The surface this antibody Fv covers on its target, a colicin, is mostly helix, with an adjoining strand. The helical part runs from a cluster of acidic side chains into a patch of small and branched hydrophobic ones.

Target sequence: MANLPDWLVACFRIALLGEIYCNVWAIAVGFDDRNKVLIRYYLDREPTDFDLESIEIVAVNFDALRGGQEVKEVAVQCVYSAVRMNELDPLSGFIFARREYGMNVIRLPNSNVTSE

Starting design: VH: DVQLQESGPSLVKPSQTLSLTCSVTGDSFSGGHWSWIRKFPGNRLEYMGYVHANGALIYNPSLKSRISITRDTSKNQYYLDLNSVTTEDTATYYCANALFKYWGQGTLVTVSA VL: DIVLTQSPATLSVTPGNSVSLSCRASQSIEIFLHWYQQKSHESPRLLIKYTNKPASGIPSRFRGRGRGTRFRLSINSVETEDFGMYFCQQRTIRRKTFGGGTKLEIK

Predicted structure:
């Protein structure tokens, strides 16, 4: 299922170079049929000034890289989350996620796991 | 610290090009994103556009046909050219970083015959 | 475009009294609303960032609140150095807009 177009993923790959820091748990991107982009940081702490400024810089980077691609609006959001990766809203797709350790409750699809 | 200073002529005739320079001192010119803003008589502020650290240019659509922003990273300067000015372009012009934390002192440019 | 409407246009106050300035956005901007002060012959100065976070060196008498489309800047016990223009600002990467400003003047 291709929720994020390839050009958008390529833009964010570059826009995030050197911008990801240790408190970013995951980054989800929404892209809708009105050409509105939402960048969401899932953080391991309540958002601070630093986090808000950092996500705005990534939005500036993205705007510079998209070229002639139609984007009507770019919005940003920082959210504290303590839940597991599979409980996060991916929007249209994740573009970054930290490795999740301690996944004893979540099993690989081809294991004999009882979910619960 | 980052400091910005505008320079250029204070008087421009109608139909000419308004040209300003912003000199940036302190850290991080090449990594920064630099913008132009103007304040009209009557205190209305208008964002004009910016140049990204990678050289890309983003303009306010209302000015797109007349505005040019350029930069010279070797001089730590960026520039505003506004073509075909009228008396309605009379304003105080400011340079600032993209998040508007650091501002220049502003320079008044009057457009009159 | 997101339009920011500030009110009142002019607010006269005796030093020592408290005031509240309004900024309304034409659509939700969540918490991404910033306040600037501009005194005569000076450049704008950032006062409050992200609705309610004071910038470095800003006195505690300045406080911001709001969310979505309605925002306020409060100044408790106005001092003589506080007179001047106050602007709200929102930023998207395509459109960065300022409110029309509120002039705070001595009564």
């Amino acid at each position: 299922m291709a929720n994020l177009p390839d050009w958008l993923v390529a833009c964010f790959r570059i826009a995030l170079l050197g911008e990801i820091y240790c408190n970013v748990w995951a980054i989800a991107v929404g892209f809708d049929d009105r050409n509105k982009v939402l960048i969401r940081y899932y953080l391991d702490r309540e958002p601070t000034d630093f986090d808000l400024e950092s996500i705005e810089i990534v939005a500036v980077n993205f705007d510079a890289l998209r070229g002639g691609q139609e984007v009507k609006e770019v919005a940003v959001q920082c959210v504290y989350s303590a839940v597991r990766m599979n409980e996060l809203d991916p929007l249209s797709g994740f573009i970054f996620a930290r490795r999740e350790y301690g996944m004893n409750v979540i099993r690989l699809p081809n294991s004999n796991v009882t979910s619960e | 610290d980052v400091q910005l200073q505008e320079s250029g002529p204070s008087l421009v005739k109608p139909s000419q090009t308004l040209s300003l320079t912003c000199s940036v001192t302190g850290d991080s010119f090449s990594g920064g994103h630099w913008s132009w803003i103007r304040k009209f008589p009557g205190n209305r502020l208008e964002y004009m556009g910016y140049v990204h650290a990678n050289g890309a240019l983003i303009y306010n659509p209302s000015l797109k046909s007349r505005i040019s922003i350029t930069r010279d990273t070797s001089k730590n300067q960026y520039y505003l050219d506004l073509n075909s000015v009228t008396t309605e372009d009379t304003a105080t012009y400011y340079c600032a970083n993209a998040l508007f934390k650091y501002w220049g002192q502003g320079t008044l440019v009057t457009v009159s015959a | 475009d997101i339009v920011l409407t500030q009110s009142p246009a002019t607010l006269s106050v005796t030093p020592g009294n408290s005031v509240s300035l309004s900024c309304r956005a034409s659509q939700s901007i969540e918490i991404f609303l910033h306040w600037y002060q501009q005194k005569s012959h000076e450049s704008p100065r950032l006062l409050i960032k992200y609705t309610n976070k004071p910038a470095s060196g800003i006195p505690s008498r300045f406080r911001g609140r709001g969310r979505g489309t309605r925002f306020r800047l409060s100044i408790n016990s106005v001092e003589t150095e506080d007179f001047g223009m106050y602007f709200c600002q929102q930023r998207t990467i395509r459109r960065k807009t300022f409110g029309g400003g509120t002039k705070l003047e001595i009564k």

Numbering is sequential along each chain, with no antibody scheme. Binder residues are marked heavy or light, and all others are the target's. Every structure and effect here comes from computational prediction, and no binding has been measured. Each candidate is made from the running best and compared with it.

Problem: Does light T92->I do anything to binding at all?

Solution: Yes, it is predicted to weaken it greatly. Light T92, in CDR-L3, has no steady target contact, and with isoleucine the binder cannot be placed reliably. The contacts do not explain the loss. The starting design remains the running best.

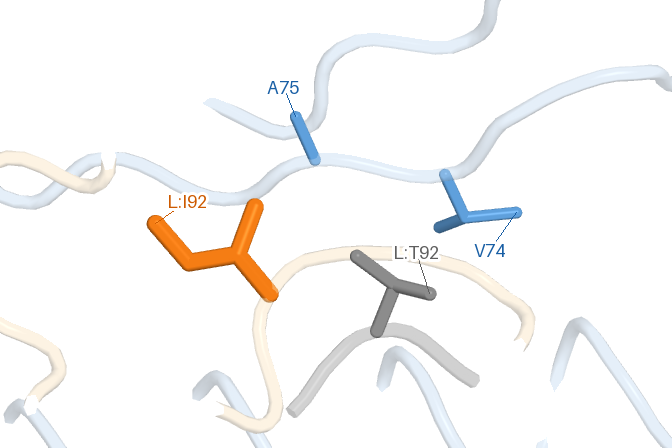
Light T92->I near target V74 and A75, with the old side chain gray, the new one orange and target residues blue. In every panel, a dashed line is a polar contact in that particular model; the discussion ignores those that don't recur across predictions.

Problem: Assess whether light E30->D damages binding to the target.

Solution: It doesn't; predicted binding improves. Neither acid at this CDR-L1 position holds a lasting contact, so the benefit is presumably indirect. Elsewhere, heavy N54 now rests against L17 and heavy A56 against L65, while heavy H52 loses its hydrogen bond to N61. The mutation is kept.

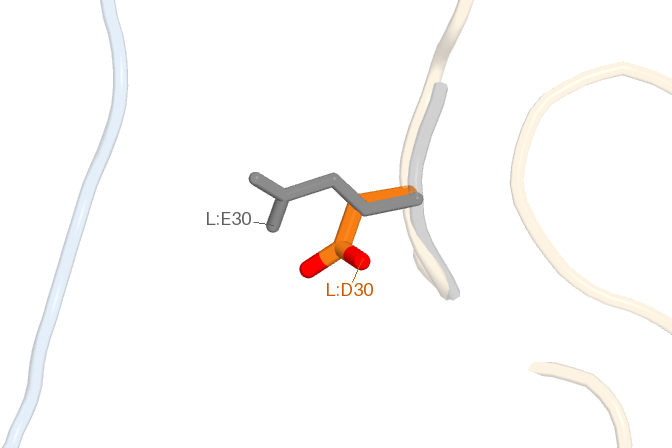
Light E30->D, with the old binder laid onto the new pose and no target residue close enough to draw.

Problem: Does heavy A56->N disrupt the binder's association with the target?

Solution: Yes, modelled association is severely disrupted. Heavy A56, in CDR-H2, lies against N61 and L65, whereas the asparagine candidate finds no convincing position on the target. A larger, polar side chain may fit poorly beside the leucine. Alanine stays.

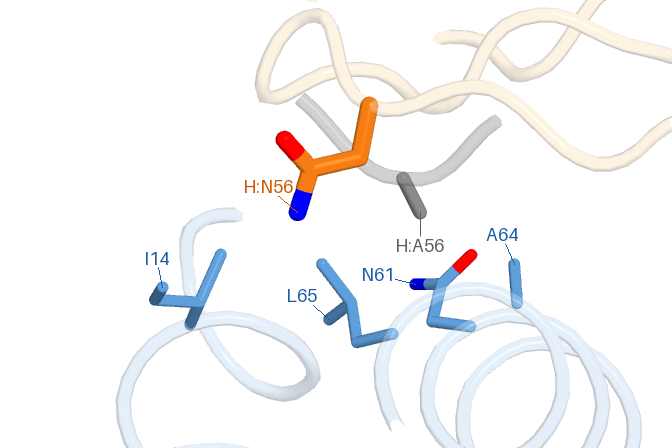
Heavy A56->N laid onto the earlier pose, beside target I14, N61, A64 and L65.

Problem: True or false: heavy Y50->R strengthens binding to the target.

Solution: False; predicted binding gets much weaker. This CDR-H2 tyrosine covers V60 and hydrogen-bonds to N61. With arginine the pose becomes uncertain, perhaps because a flexible, charged group is a poor substitute for a ring against valine. The mutation is dropped.

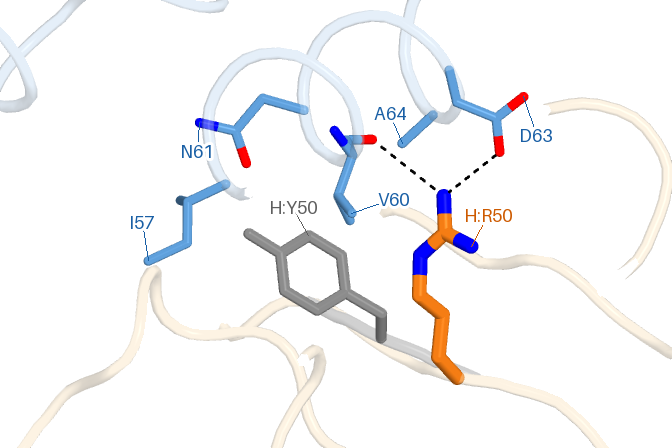
Heavy Y50->R with target I57, V60, N61, D63 and A64.

Problem: Does light K49->E hurt binding?

Solution: Yes, it is predicted to hurt badly. Although it is a framework residue, light K49 forms salt bridges with D49 and E53. Glutamate leaves no dependable pose, probably because it turns attraction to those acids into repulsion. Lysine is retained.

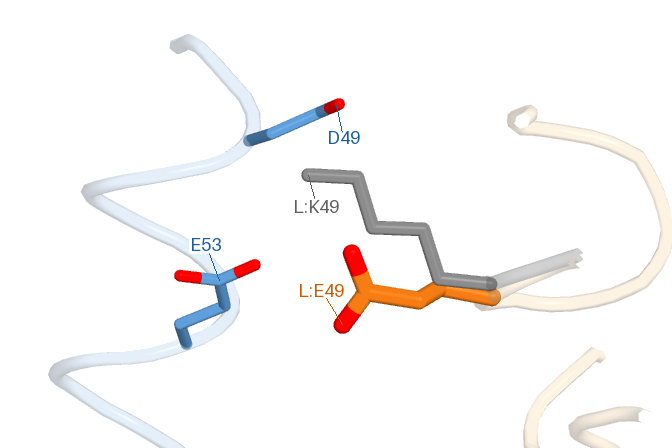
Light K49->E laid onto the earlier pose, beside target D49 and E53.

Problem: Is it true that heavy F29->L would leave binding unaffected?

Solution: No, binding is expected to drop sharply. Heavy F29, in CDR-H1, makes no consistent target contact, yet the leucine candidate has no reliable placement. The ring may support the loop from within, but the interface contacts give no answer. The running best is unchanged.

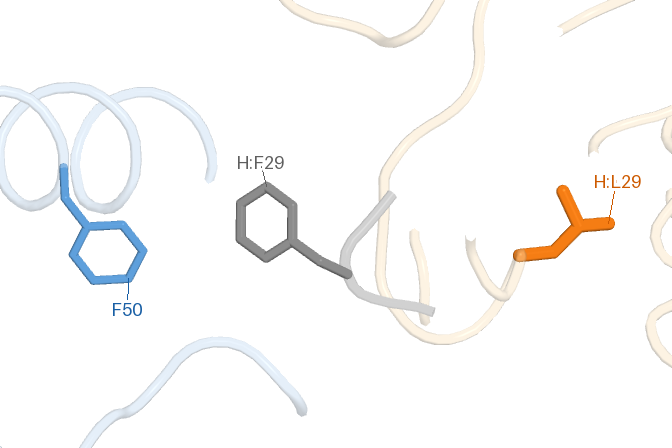
Heavy F29->L laid onto the earlier pose, with target F50.

Problem: Do heavy A98->F, light K53->S and light R94->T together do anything to binding?

Solution: Yes, they strengthen predicted binding. In CDR-H3, heavy A98 has no steady partner, while phenylalanine reaches E56 and V60. In CDR-L2, light S53 hydrogen-bonds to D49, replacing the lysine's packing and salt bridge there. In CDR-L3, light R94 only grazes K72, while threonine sits against A59 and V74, hydrogen-bonds to D63 and forms a backbone-to-backbone hydrogen bond with V74.

The pose shifts, bringing light I31 onto L52, light F32 onto I55 and light Y50 onto D49. Heavy Y50 loses its hydrogen bond to N61, and heavy H52 leaves E19. Better coverage of the helix and pairing with the strand could both help, but no single mutation can be credited. All three are carried forward.

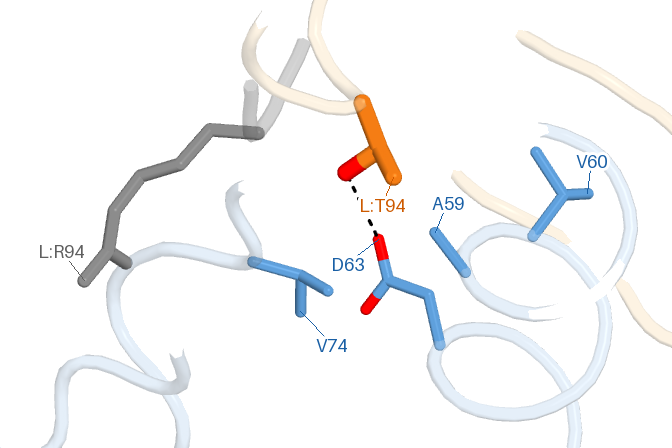
Light R94->T with target A59, V60, D63 and V74, the old binder laid onto the new pose.

Problem: Assess whether light S53->D damages binding to the target.

Solution: It does; computed binding suffers greatly. The serine hydrogen-bonds to D49, and aspartate leaves the complex without a trustworthy pose. Both lysine and serine can partner D49 from here, whereas another acid would likely repel it. Serine stays.

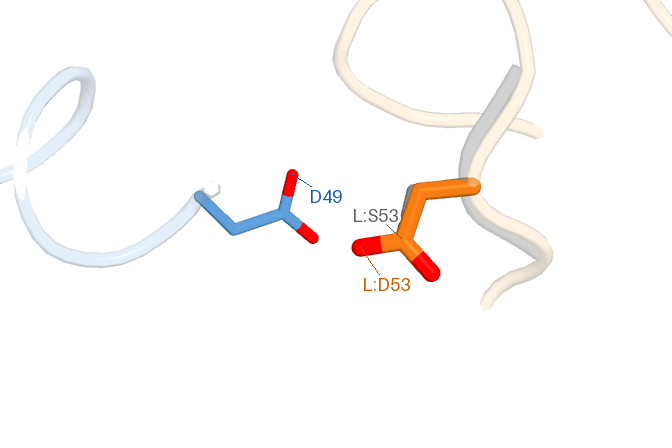
Light S53->D laid onto the earlier pose, beside target D49.

Problem: Does heavy H52->V disrupt association with the target?

Solution: No, it is predicted to promote association. In the running best, this CDR-H2 histidine touches N61 and hydrogen-bonds to it. Valine settles against V60 instead, while heavy I58 gains packing with A64 and light T94 with D63. A compact nonpolar group seems to suit this hydrophobic patch. This candidate becomes the running best.

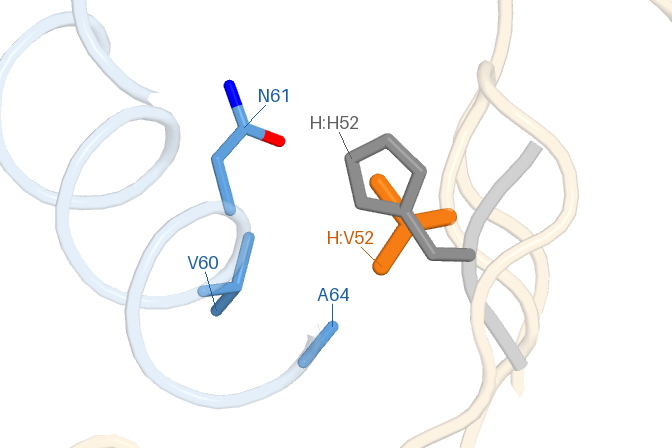
Heavy H52->V with target V60, N61 and A64.

Problem: True or false: heavy H33->F strengthens binding to the target.

Solution: False; predicted binding is essentially unchanged. Heavy H33, in CDR-H1, only brushes I57, V60 and N61, and phenylalanine packs more fully against the same residues. Closer contact alone apparently adds little here, and histidine is retained.

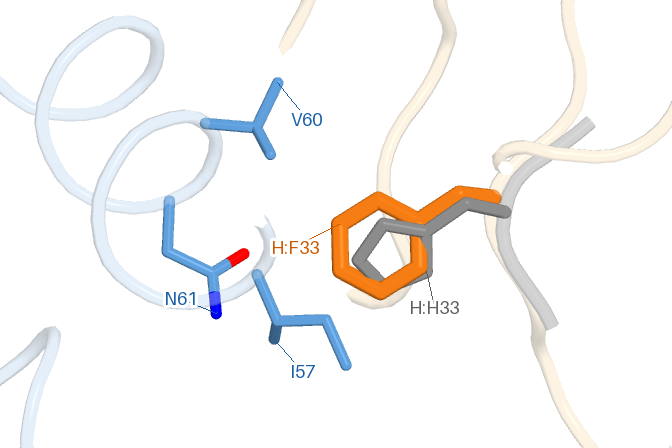
Heavy H33->F with target I57, V60 and N61.

Problem: Does heavy I58->A hurt binding?

Solution: No, modelled binding stays about the same. This CDR-H2 isoleucine lies across V60, D63 and A64, while alanine just skims D63. That packing appears dispensable, but removing it brings no gain, so isoleucine stays.

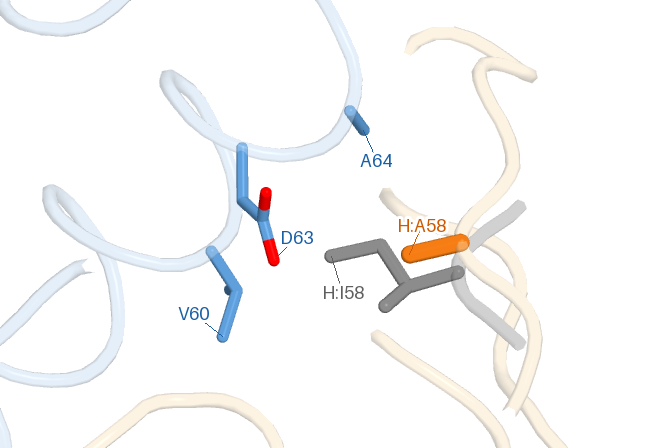
Heavy I58->A with target V60, D63 and A64.

Problem: Is it true that heavy Y50->G, heavy F98->W and light I31->N together would leave binding unaffected?

Solution: No, binding is predicted to drop. Heavy G50 loses the tyrosine's contact with V60, and light N31, in CDR-L1, loses the isoleucine's contact with L52. Heavy W98 keeps V60, adds I57 and hydrogen-bonds to E56, which the phenylalanine packs against.

Elsewhere, heavy H33 meets E53, heavy V52 meets I57 and heavy N54 hydrogen-bonds to N61, but heavy I58 leaves D63 and A64, and light F32 leaves I55. Lost hydrophobic cover may outweigh the gains, though the mutations' effects cannot be separated. None is kept.

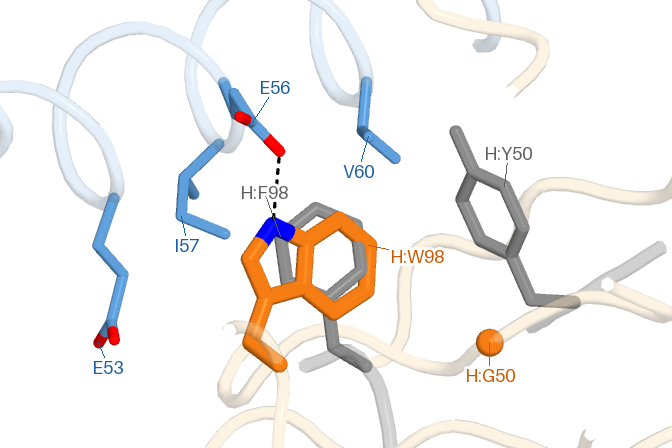
Heavy F98->W and heavy Y50->G with target E53, E56, I57 and V60.

Problem: Does light I93->M do anything to binding at all?

Solution: Not really, it is predicted to be neutral. This CDR-L3 isoleucine lies along the strand at E73, V74 and A75, and methionine keeps E73 and A75. Either hydrophobic side chain seems adequate. The running best keeps isoleucine.

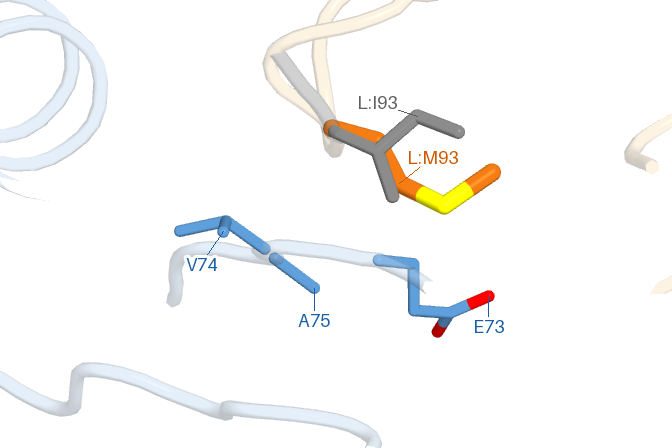
Light I93->M with target E73, V74 and A75.

Problem: Assess whether light R95->S damages binding to the target.

Solution: It does; predicted binding suffers severely. Light R95, in CDR-L3, makes only glancing contact with K72, and serine has no steady partner. However, the pose shifts: light I93 gains A59 and V60, light F32 leaves I55 and E56, and light T92 loses its backbone hydrogen bond with V76. The arginine may help hold the loop in register with the strand, and it stays.

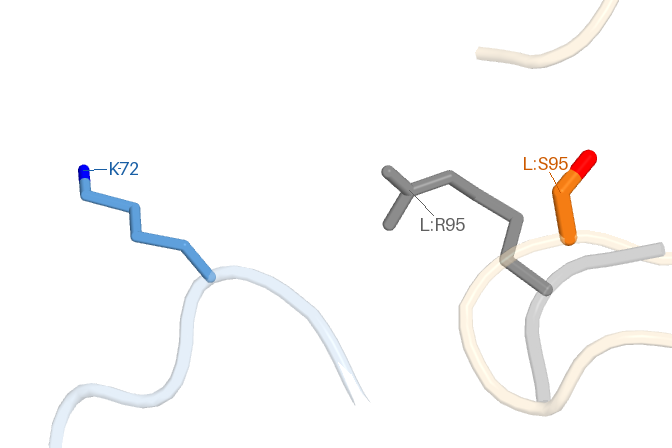
Light R95->S with target K72.

Problem: Does light T92->W disrupt association with the target?

Solution: Yes, computed association is strongly disrupted. Tryptophan rests against A75 and V76 but lacks the threonine's backbone hydrogen bond with V76, and light F32 loses I55 and E56. The bulky indole may push the loop out of alignment. The mutation is dropped.

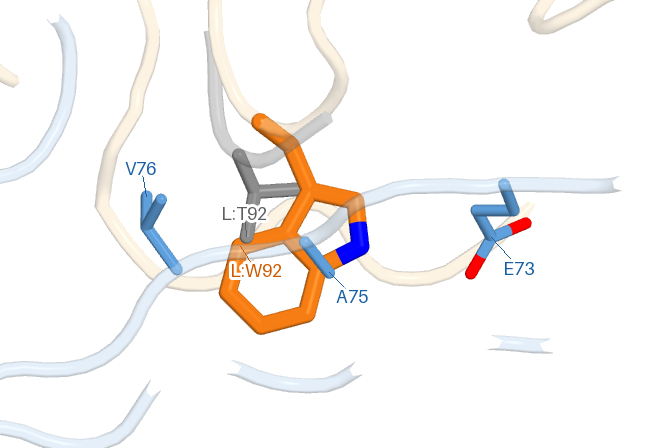
Light T92->W with target E73, A75 and V76.

Problem: True or false: light Y50->L strengthens binding to the target.

Solution: False; predicted binding gets far weaker. This CDR-L2 tyrosine spans D49, L52, E53 and E56 and hydrogen-bonds to E56, while leucine reaches only L52. In the shifted pose, heavy N54 bonds to N61, heavy F98 trades V60 for E53 and heavy L99 meets L52, while heavy I58 loses A64 and light I31 loses L52. Leucine probably cannot replace a broad ring and its hydroxyl, and tyrosine stays.

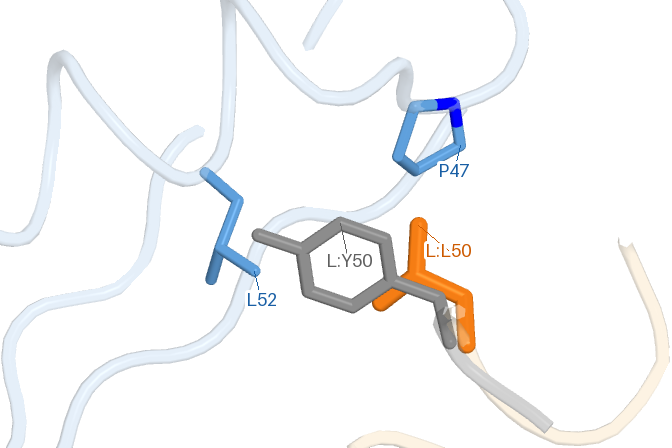
Light Y50->L with target P47 and L52, the old binder laid onto the new pose.

Problem: Does light T92->F hurt binding?

Solution: No, it is predicted to help. Phenylalanine adds packing against A75 and preserves the backbone hydrogen bond with V76, although heavy Y50 loses V60, heavy I58 loses D63 and light F32 loses E56. Its ring apparently fits where tryptophan's disturbs the backbone. Hydrophobicity alone may not suffice, given the poor result for isoleucine, though that comes from the starting design and its different pose. The mutation is kept.

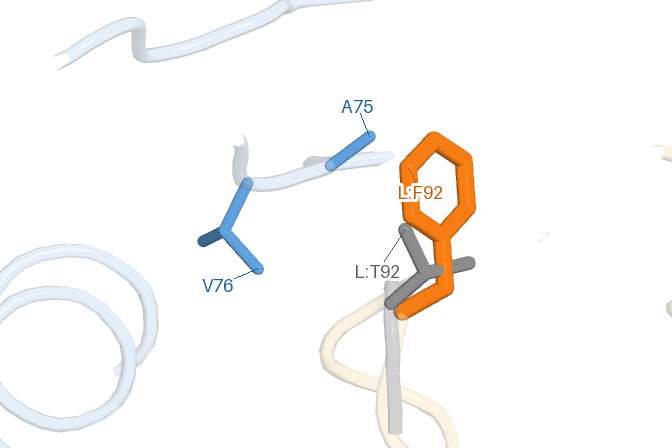
Light T92->F with target A75 and V76.

The overall best design carries heavy H52->V and heavy A98->F, along with light E30->D, light K53->S, light T92->F and light R94->T. It is predicted to bind far better than the start, with a confidently modelled interface.

Final design: VH: DVQLQESGPSLVKPSQTLSLTCSVTGDSFSGGHWSWIRKFPGNRLEYMGYVVANGALIYNPSLKSRISITRDTSKNQYYLDLNSVTTEDTATYYCANFLFKYWGQGTLVTVSA VL: DIVLTQSPATLSVTPGNSVSLSCRASQSIDIFLHWYQQKSHESPRLLIKYTNSPASGIPSRFRGRGRGTRFRLSINSVETEDFGMYFCQQRFITRKTFGGGTKLEIK

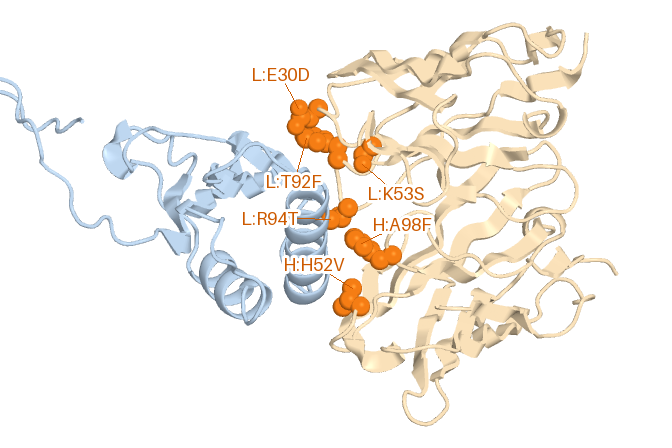
The final complex, with the target pale blue, the binder pale orange and side chains that differ from the start as orange spheres.

Against the acidic part of the helix, the predictions favor positive charges and hydrogen-bond donors: light K49 for D49 and E53, light R91 for E56 and light S53 for D49, with the tyrosine at light 50 spanning the patch. On the hydrophobic surface they favor nonpolar cover, with a compact valine at heavy 52 against V60. The best design also places heavy F98 over I57 and V60, light I31 on L52 and light F32 on L52 and I55.

Along the strand, they favor a CDR-L3 that pairs its backbone with V74 and V76, using threonine at light 94 and phenylalanine at light 92. Heavy 33, heavy 58 and light 93 tolerate the substitutions tried.

The predictions argue against acids at light 49 or 53, leucine at light 50, arginine at heavy 50, asparagine at heavy 56, and tryptophan or isoleucine at light 92. They also favor keeping heavy F29 and light R95, even though these make little or no contact with the target.